A binder for this site must cover nonpolar side chains spread across β-strands while also accommodating the polar groups of the backbone and surrounding loops. The target is an IPT/TIG domain-containing protein from a marine sediment metagenome, and the binder is a helical miniprotein of 69 residues. All structures and binding effects described here are computed predictions, and none has been measured.

Target sequence: MAYTEITVQSPTIAGVIPTNAAATLSDGNRFINTGREFVMITNNGTVNPVVVTIPTPQTINNLTIQDPTVSVAKDGIIKIIGPFPPSIYNNPVGGTDENEVYVEYDQATDVLISVFRV

Starting binder sequence: SKEEVKALAQLVFAGAADAKKKRKSVKNIENAKKQFIEAMKFVMSEEELKIFAEAFQKELEKYKEELAQ

Predicted starting complex, target first:
Amino acid sequence: MAYTEITVQSPTIAGVIPTNAAATLSDGNRFINTGREFVMITNNGTVNPVVVTIPTPQTINNLTIQDPTVSVAKDGIIKIIGPFPPSIYNNPVGGTDENEVYVEYDQATDVLISVFRV
Amino acid sequence: SKEEVKALAQLVFAGAADAKKKRKSVKNIENAKKQFIEAMKFVMSEEELKIFAEAFQKELEKYKEELAQ
């Protein structure tokens, strides 16, 4: 199982061509999250929406939190998702991919992801 | 700073415009502007959001002119 990392882009990277990366299904994508990041999903497919899931691995009082989902329509629709409070969305400290957030998809054909930090 | 907000607007615009350059892409880029502003209300002041919106719109108008040529 693997999540492909997305480099978080900040406004101090002037002159670099902003990158949209291909969404991946060999489990998804991941990014370092401090609570000031947002995810931009673009569905350039022509057939189906993509359903994006943001896992919530943390618990509150031993209760699991339902993972939010976002549907991004076909034909070039862009959705912006965020922010992501670290206490809810970050992978646990000491574990795999700590301090990162996972992004998962039900299909990834012609789906692009970018991550920006404010 | 105002310069950081302008740079962020340019970065988000360029990411949105990386999709194919067609008339549909202009509408989708306009929607991304609106969605970004909604997401950022929790972390940016009203003045910063206005600076973002103006800088984003300036990039969009240049893009529209390039498509018309």

In the starting model, binder helix 1 runs past target P11, F116, P18 and N20, while helix 2 lies against target I77 to I80, F38 and V118. Each mutant is made from the running best, initially the starting design, and compared with it. All substitutions are in the binder.

## Mutant 1

The substitutions are L to N at position 8 and N to D at position 28. L8 in helix 1 contacts target P11 and V118, while N28 in helix 2 touches target I77 and hydrogen-bonds to the G76 backbone. The mutant scores below the starting design and is discarded. It cannot be placed reliably on the target. A polar amide in a nonpolar contact could be responsible, as could the loss of a hydrogen-bond donor at position 28.

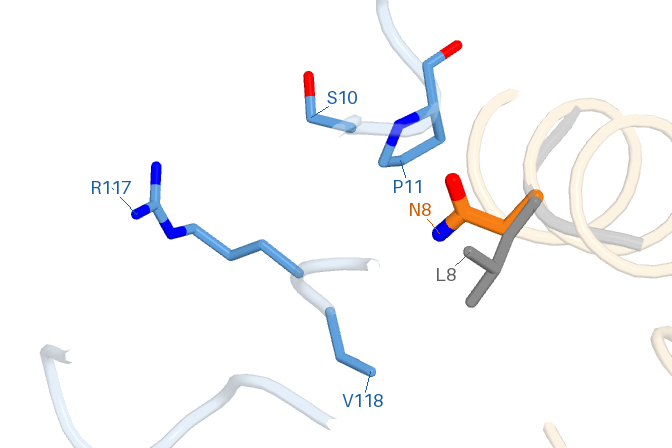
L to N at position 8, overlaid on the earlier pose, with the old side chain gray, the new one orange and target S10, P11, R117 and V118 blue. These views use one predicted model apiece and draw its polar contacts as dashes; some don't hold up in repeat predictions, and the text doesn't count them.

## Mutant 2

F to R at position 36 replaces a helix 2 ring that rests against target F38. Predicted binding is reduced, so the phenylalanine stays. No dependable binding mode emerges, probably because a charged side chain is costly to bury against this aromatic surface.

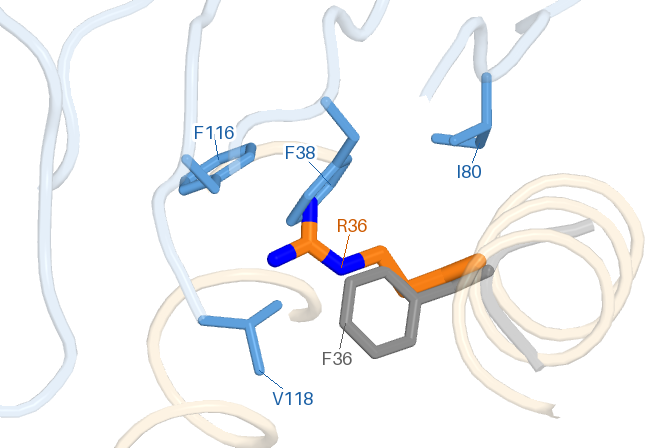
F to R at position 36, overlaid on the earlier pose, with target F38, I80, F116 and V118.

## Mutant 3

G to L at position 15 alters a helix 1 residue whose only contact is a backbone hydrogen bond to target N20. The substitution is predicted to be advantageous, and this mutant becomes the running best. L15 keeps that bond and reaches target P18, M40, S114 and F116. Covering this surface, and perhaps steadying the helix by removing a glycine, apparently outweighs two losses: binder L11 leaves target F116, and binder Q35 gives up its hydrogen bonds to the target backbone.

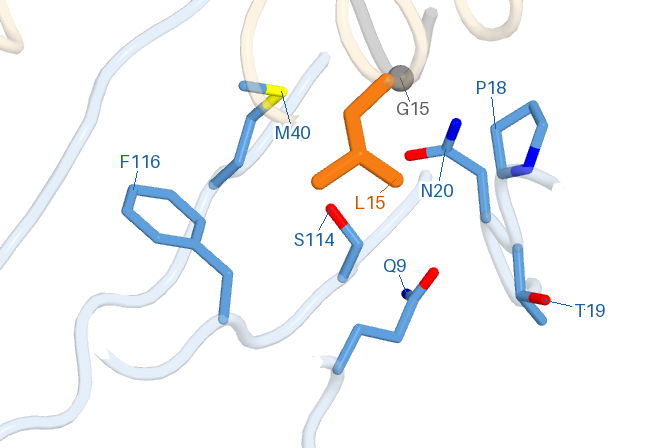
G to L at position 15, with target P18, N20, M40, S114 and F116.

## Mutant 4

This mutant combines A to P at position 14 with M to H at position 40. A14 in helix 1 touches target P18, and the binder's M40 in helix 2 meets target F38 and V118. It scores far below the running best and is dropped. The prediction yields no trustworthy complex. Proline may disrupt the helix, and histidine may be too polar for its surroundings, but the two effects cannot be separated.

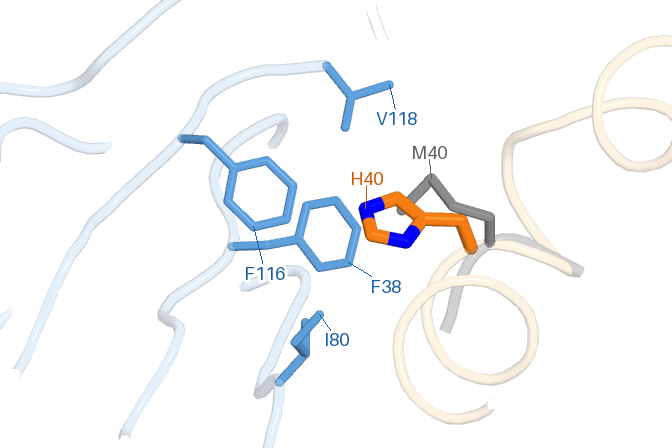
M to H at position 40, overlaid on the earlier pose, with target F38, I80, F116 and V118.

## Mutant 5

L to M at position 8 changes the side chain lying against target P11 and V118. Predicted binding is essentially unchanged, and the running best keeps L8. Methionine retains both partners and extends to target F38 and F116, while neighbouring contacts rearrange and binder L15 loses its hydrogen bond to target N20. A flexible nonpolar chain seems to fit here, with gains and losses roughly cancelling.

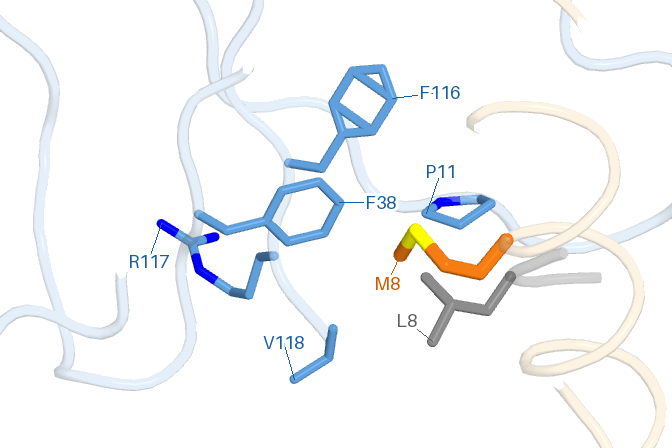
L to M at position 8, with target P11, F38, F116 and V118.

## Mutant 6

L to I at position 8 replaces the same leucine, beside target P11 and V118, with its isomer. The mutant scores below the running best and is not kept. I8 touches the same residues, although binder L11 loses target S10. Since methionine is tolerated, branching close to the backbone may be what fits poorly at this position.

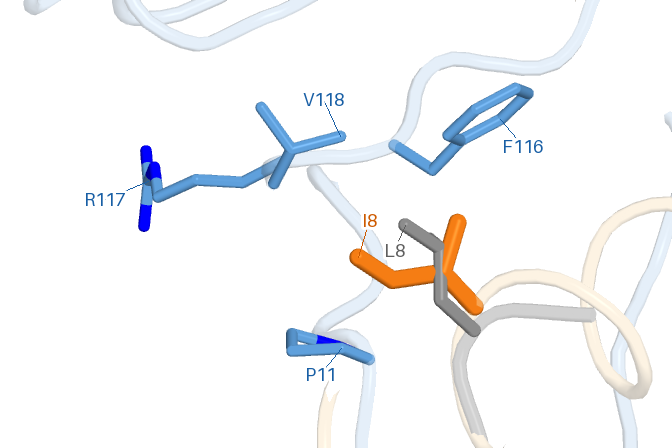
L to I at position 8, with target P11, F116, R117 and V118.

## Mutant 7

A to V at position 39 enlarges a helix 2 residue in contact with target F38. The substitution is predicted to be tolerated, without clear gain, and is not adopted. V39 still reaches only F38, and binder L11 loses contact with target V16. The added methyl groups appear to find little new surface to cover.

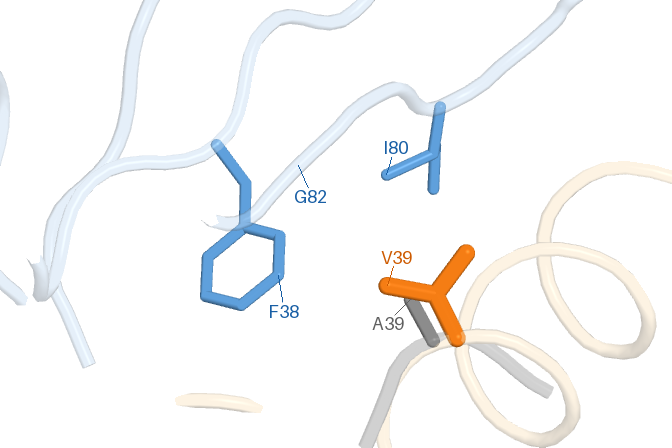
A to V at position 39, with target F38, I80 and G82.

## Mutant 8

L to V at position 15 shortens the side chain that contacts target P18, M40, S114 and F116. Predicted binding is greatly improved, making this the running best. V15 retains P18, F116 and the backbone hydrogen bond to target N20. Binder L11 regains target F116 as binder F36 loses it, and binder N28 loses its bond to target G76. Valine may fill the space that glycine leaves empty without crowding its neighbours as leucine might, although the contacts alone do not explain so large a gain.

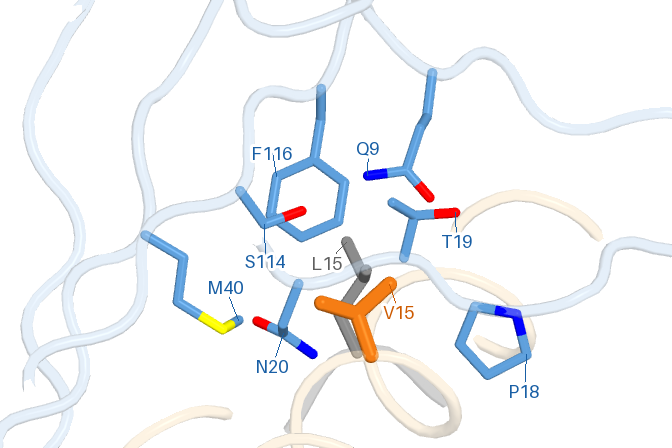
L to V at position 15, with target P18, N20, M40, S114 and F116.

## Mutant 9

Helix 1 receives E to M at position 4 and D to Q at position 18. E4 only grazes target P11, whereas D18 contacts target P18 and hydrogen-bonds to N20. The pair is predicted to be damaging and is set aside. M4 settles against target P11 and T12, but Q18 makes only marginal contact with P18 and N20, and binder L8, L11 and V12 change partners. The lost hydrogen bond is a plausible cause, though neither substitution is tested alone.

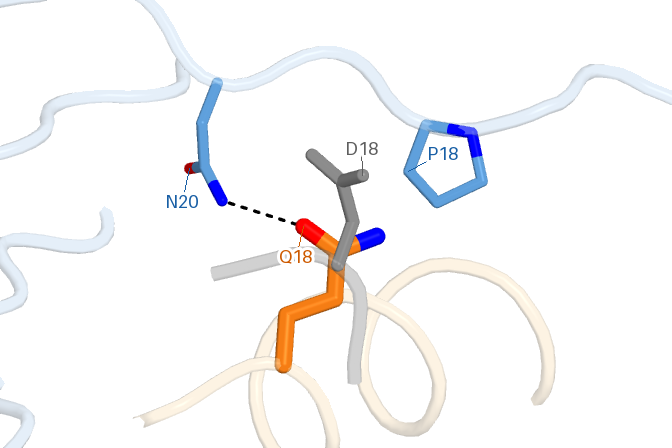
D to Q at position 18, with target P18 and N20.

## Mutant 10

Q to L at position 35 replaces a helix 2 amide lying along target K79 and I80. Predicted binding is sharply reduced, and Q35 is retained. The model finds no reliable placement for the mutant. In the starting design this glutamine hydrogen-bonds to the backbone of target I78 and I80, which suggests that leucine would cover polar groups it cannot satisfy.

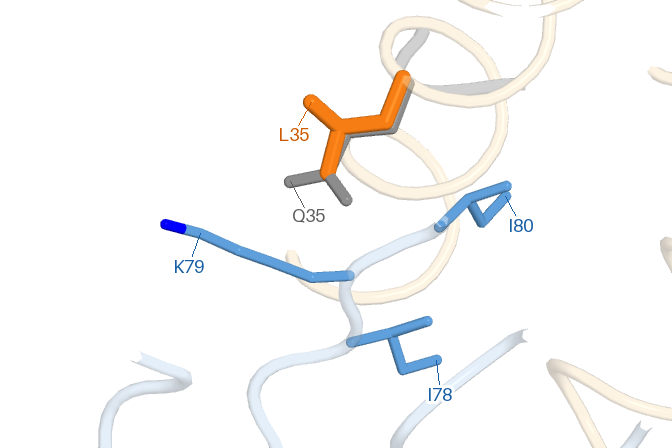
Q to L at position 35, with target I78, K79 and I80.

## Mutant 11

N to E at position 31 places a negative charge at a helix 2 site with no persistent target contact. The mutant scores below the running best, which stands. E31 also stays clear of the target. Elsewhere, binder K20 gains contact with target I78, and binder R23 and N28 gain hydrogen bonds to the target backbone. These changes do not account for the result.

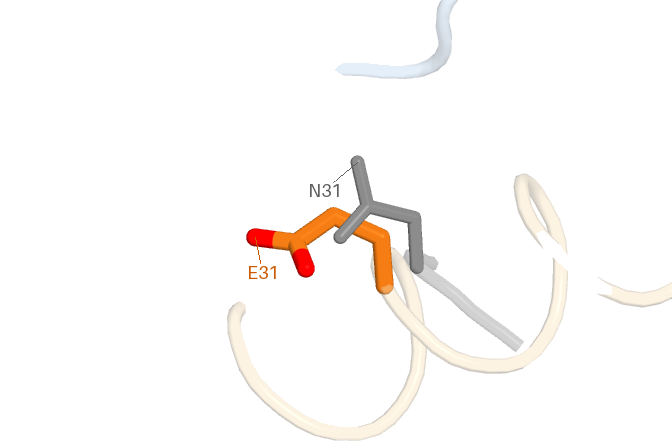
N to E at position 31, with no target residue near enough to be drawn.

## Mutant 12

E to S at position 4 accompanies A to Q at position 32. E4 lightly brushes target P11, and A32 in helix 2 sits against target I78. Together they are predicted to be severely damaging, and neither is kept. The binder adopts a different pose, in which S4 only skims target P11, R117 and V118 and Q32 has no lasting contact. Glutamine may be too large for the space beside I78, but the serine could also contribute.

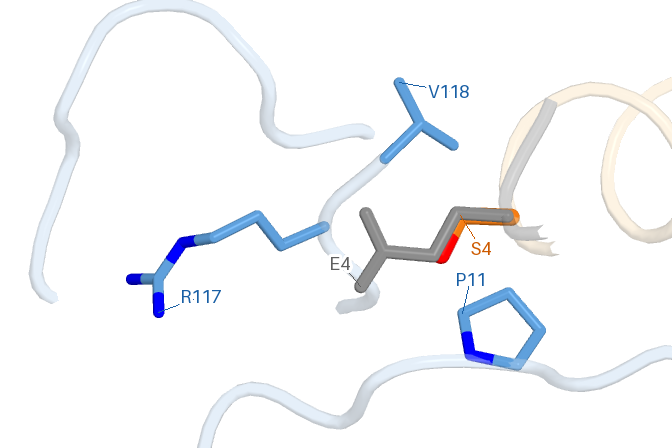
E to S at position 4, with the earlier binder overlaid on the new pose beside target P11, R117 and V118.

## Mutant 13

E to Q at position 4 removes the charge from a residue at the fringe of target P11. The mutant scores far below the running best and is rejected. Q4 remains just as peripheral. Farther away, binder D18 loses target P18 and binder K20 loses a hydrogen bond to target N44, while helix 2 gains some contacts. Nothing local explains the size of the drop, which cautions against blaming position 32 alone in mutant 12.

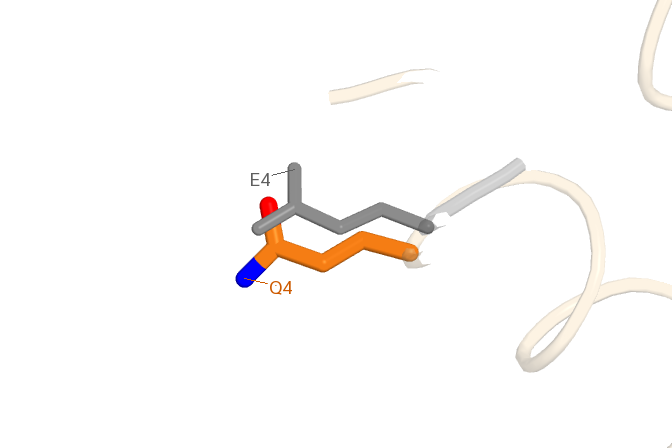
E to Q at position 4, with no target residue within drawing range.

## Mutant 14

D to Q at position 18 is paired with A to R at position 39. D18 touches target P18 and hydrogen-bonds to N20, and A39 touches target F38. Predicted binding is reduced, leaving the running best in place. The pose shifts, R39 reaches target I80 and G82, and Q18 again lacks the hydrogen bond. Helix 1 contacts rearrange as in mutant 9, pointing tentatively to the shared substitution at position 18.

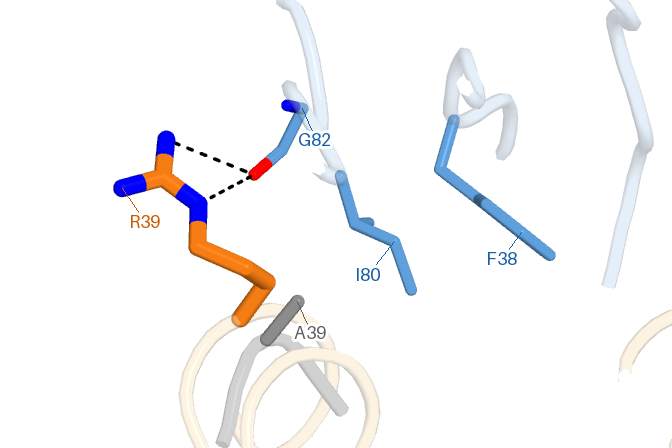
A to R at position 39, with target F38, I80 and G82.

## Mutant 15

The substitutions are A to F at position 16 and A to L at position 32. A16 in helix 1 lies just within reach of target M40 and I78, and A32 rests on that same isoleucine. This mutant scores far below the running best and is discarded. No convincing complex is obtained. One or both larger side chains probably lack room where the helices approach the target strands.

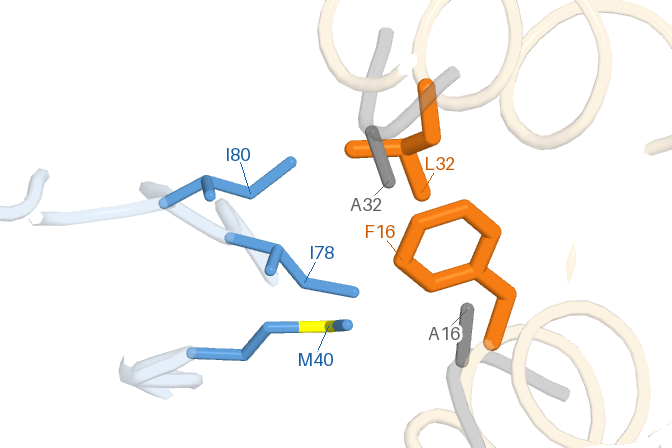
A to F at position 16 and A to L at position 32, with target M40, I78 and I80.

## Mutant 16

E to M at position 4 is combined with A to R at position 7, both in helix 1. A7 contacts target P11, which E4 only grazes. Predicted binding is improved, and both substitutions enter the running best. M4 lies against target P11 and T12, while R7 lightly touches target P11, T12 and I13. Binder F42 and V43 gain contacts with target P83 and F38, respectively. Methionine may cover the loop better than glutamate, but it makes the same contacts in mutant 9, so the gain can be assigned only to the pair.

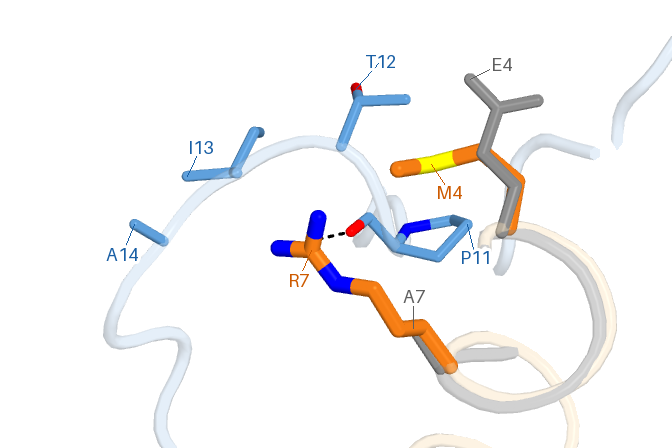
E to M at position 4 and A to R at position 7, with target P11, T12, I13 and A14.

## Mutant 17

A to R at position 39, beside target F38, is now made alone. The mutant scores above the running best and replaces it. R39 contacts target F38 and I80 and hydrogen-bonds to the G82 backbone, and binder Q35 recovers its bonds to the backbone of target I78 and I80. Arginine seems to offer what alanine and valine cannot, a long aliphatic stem ending in a hydrogen-bond donor. This further implicates Q18 in mutant 14, although the backgrounds differ at positions 4 and 7.

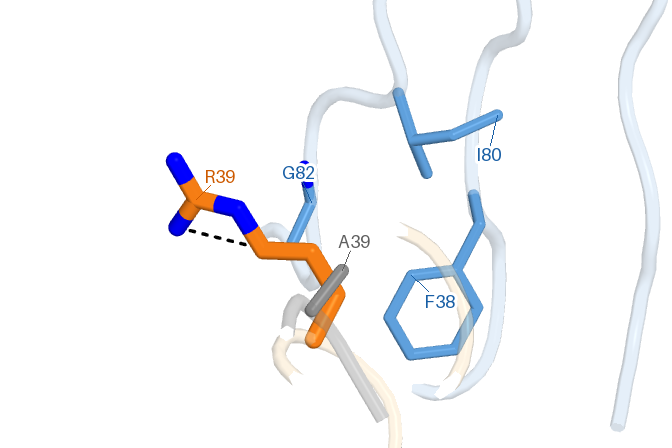
A to R at position 39, with target F38, I80 and G82.

## Mutant 18

K to L at position 20 replaces a helix 1 lysine that hydrogen-bonds to target N44 and contacts G76 and I78. Predicted binding is about the same, and K20 stays. Leucine preserves the contacts with G76 and I78, while R23 in the binder's loop forms hydrogen bonds to N44, possibly compensating for the lost amine.

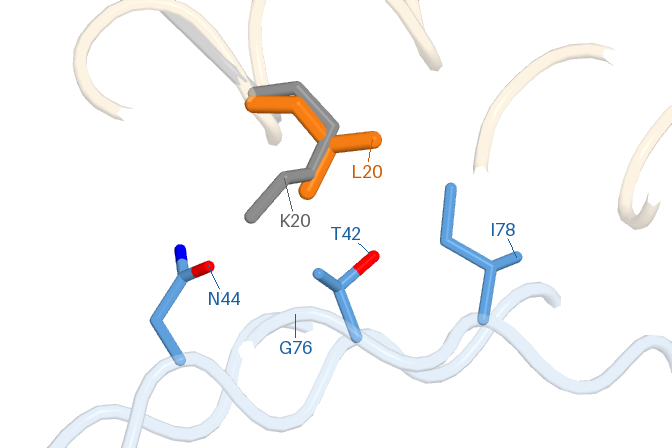
K to L at position 20, with target T42, N44, G76 and I78.

## Mutant 19

V to A at position 12 trims a helix 1 side chain that rests on target F116. The substitution is predicted to be highly damaging and is not carried forward. The binder no longer has a well-defined position on the target, suggesting that the valine methyl groups supply important packing against the aromatic ring.

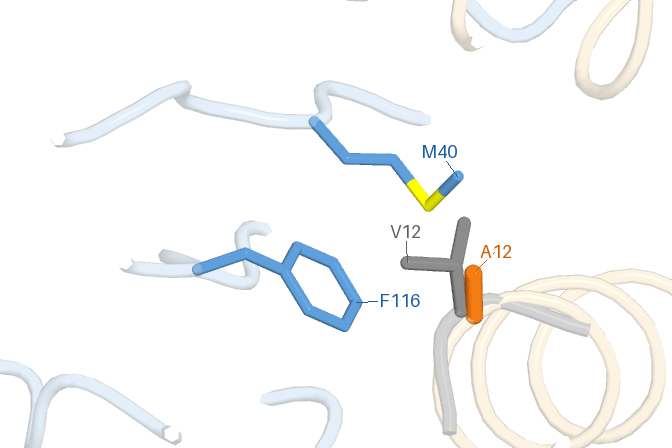
V to A at position 12, with target M40 and F116.

## Final design

The overall best is mutant 17, which scores far above the starting design and has a confidently predicted interface. It carries E to M at position 4, A to R at position 7, G to V at position 15 and A to R at position 39.

Final binder sequence: SKEMVKRLAQLVFAVAADAKKKRKSVKNIENAKKQFIERMKFVMSEEELKIFAEAFQKELEKYKEELAQ

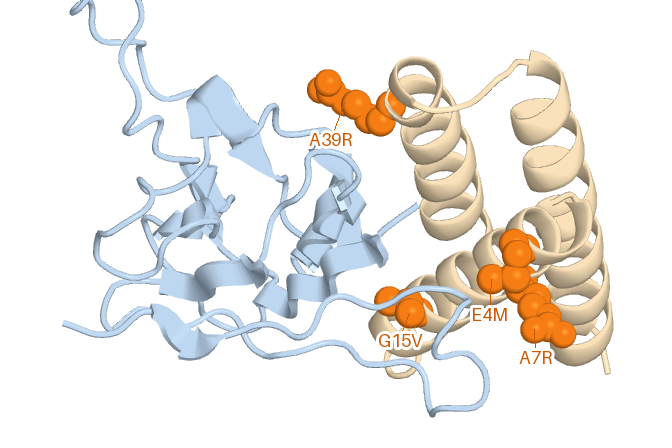
The whole final complex, with the target pale blue, the binder pale orange and side chains that differ from the start as orange spheres.

The predictions favor a closely fitted nonpolar face over target P11, P18, F38, F116 and V118, supplied by binder L8, L11, V12, V15, F36, M40 and V43. Shape appears to matter more than bulk. Position 15 prefers valine to leucine and leucine to glycine, position 12 needs more than alanine, and position 8 accepts leucine or methionine better than isoleucine. Near the target loop at P11, binder M4 and R7 are favored as a pair, while glutamine at position 4 is strongly disfavored for reasons that remain unclear.

Around this face, the predictions favor side chains that can hydrogen-bond: binder D18 to target N20, binder Q35 to the backbone of target I78 and I80, and binder R39 to the backbone of target G82. Position 20 accepts either lysine or leucine.

Single substitutions also argue against arginine at position 36, leucine at position 35 and glutamate at position 31. Paired substitutions suggest, less firmly, keeping alanine at positions 16 and 32, and avoiding proline within helix 1, glutamine at position 18 and polar side chains at positions 8 and 40.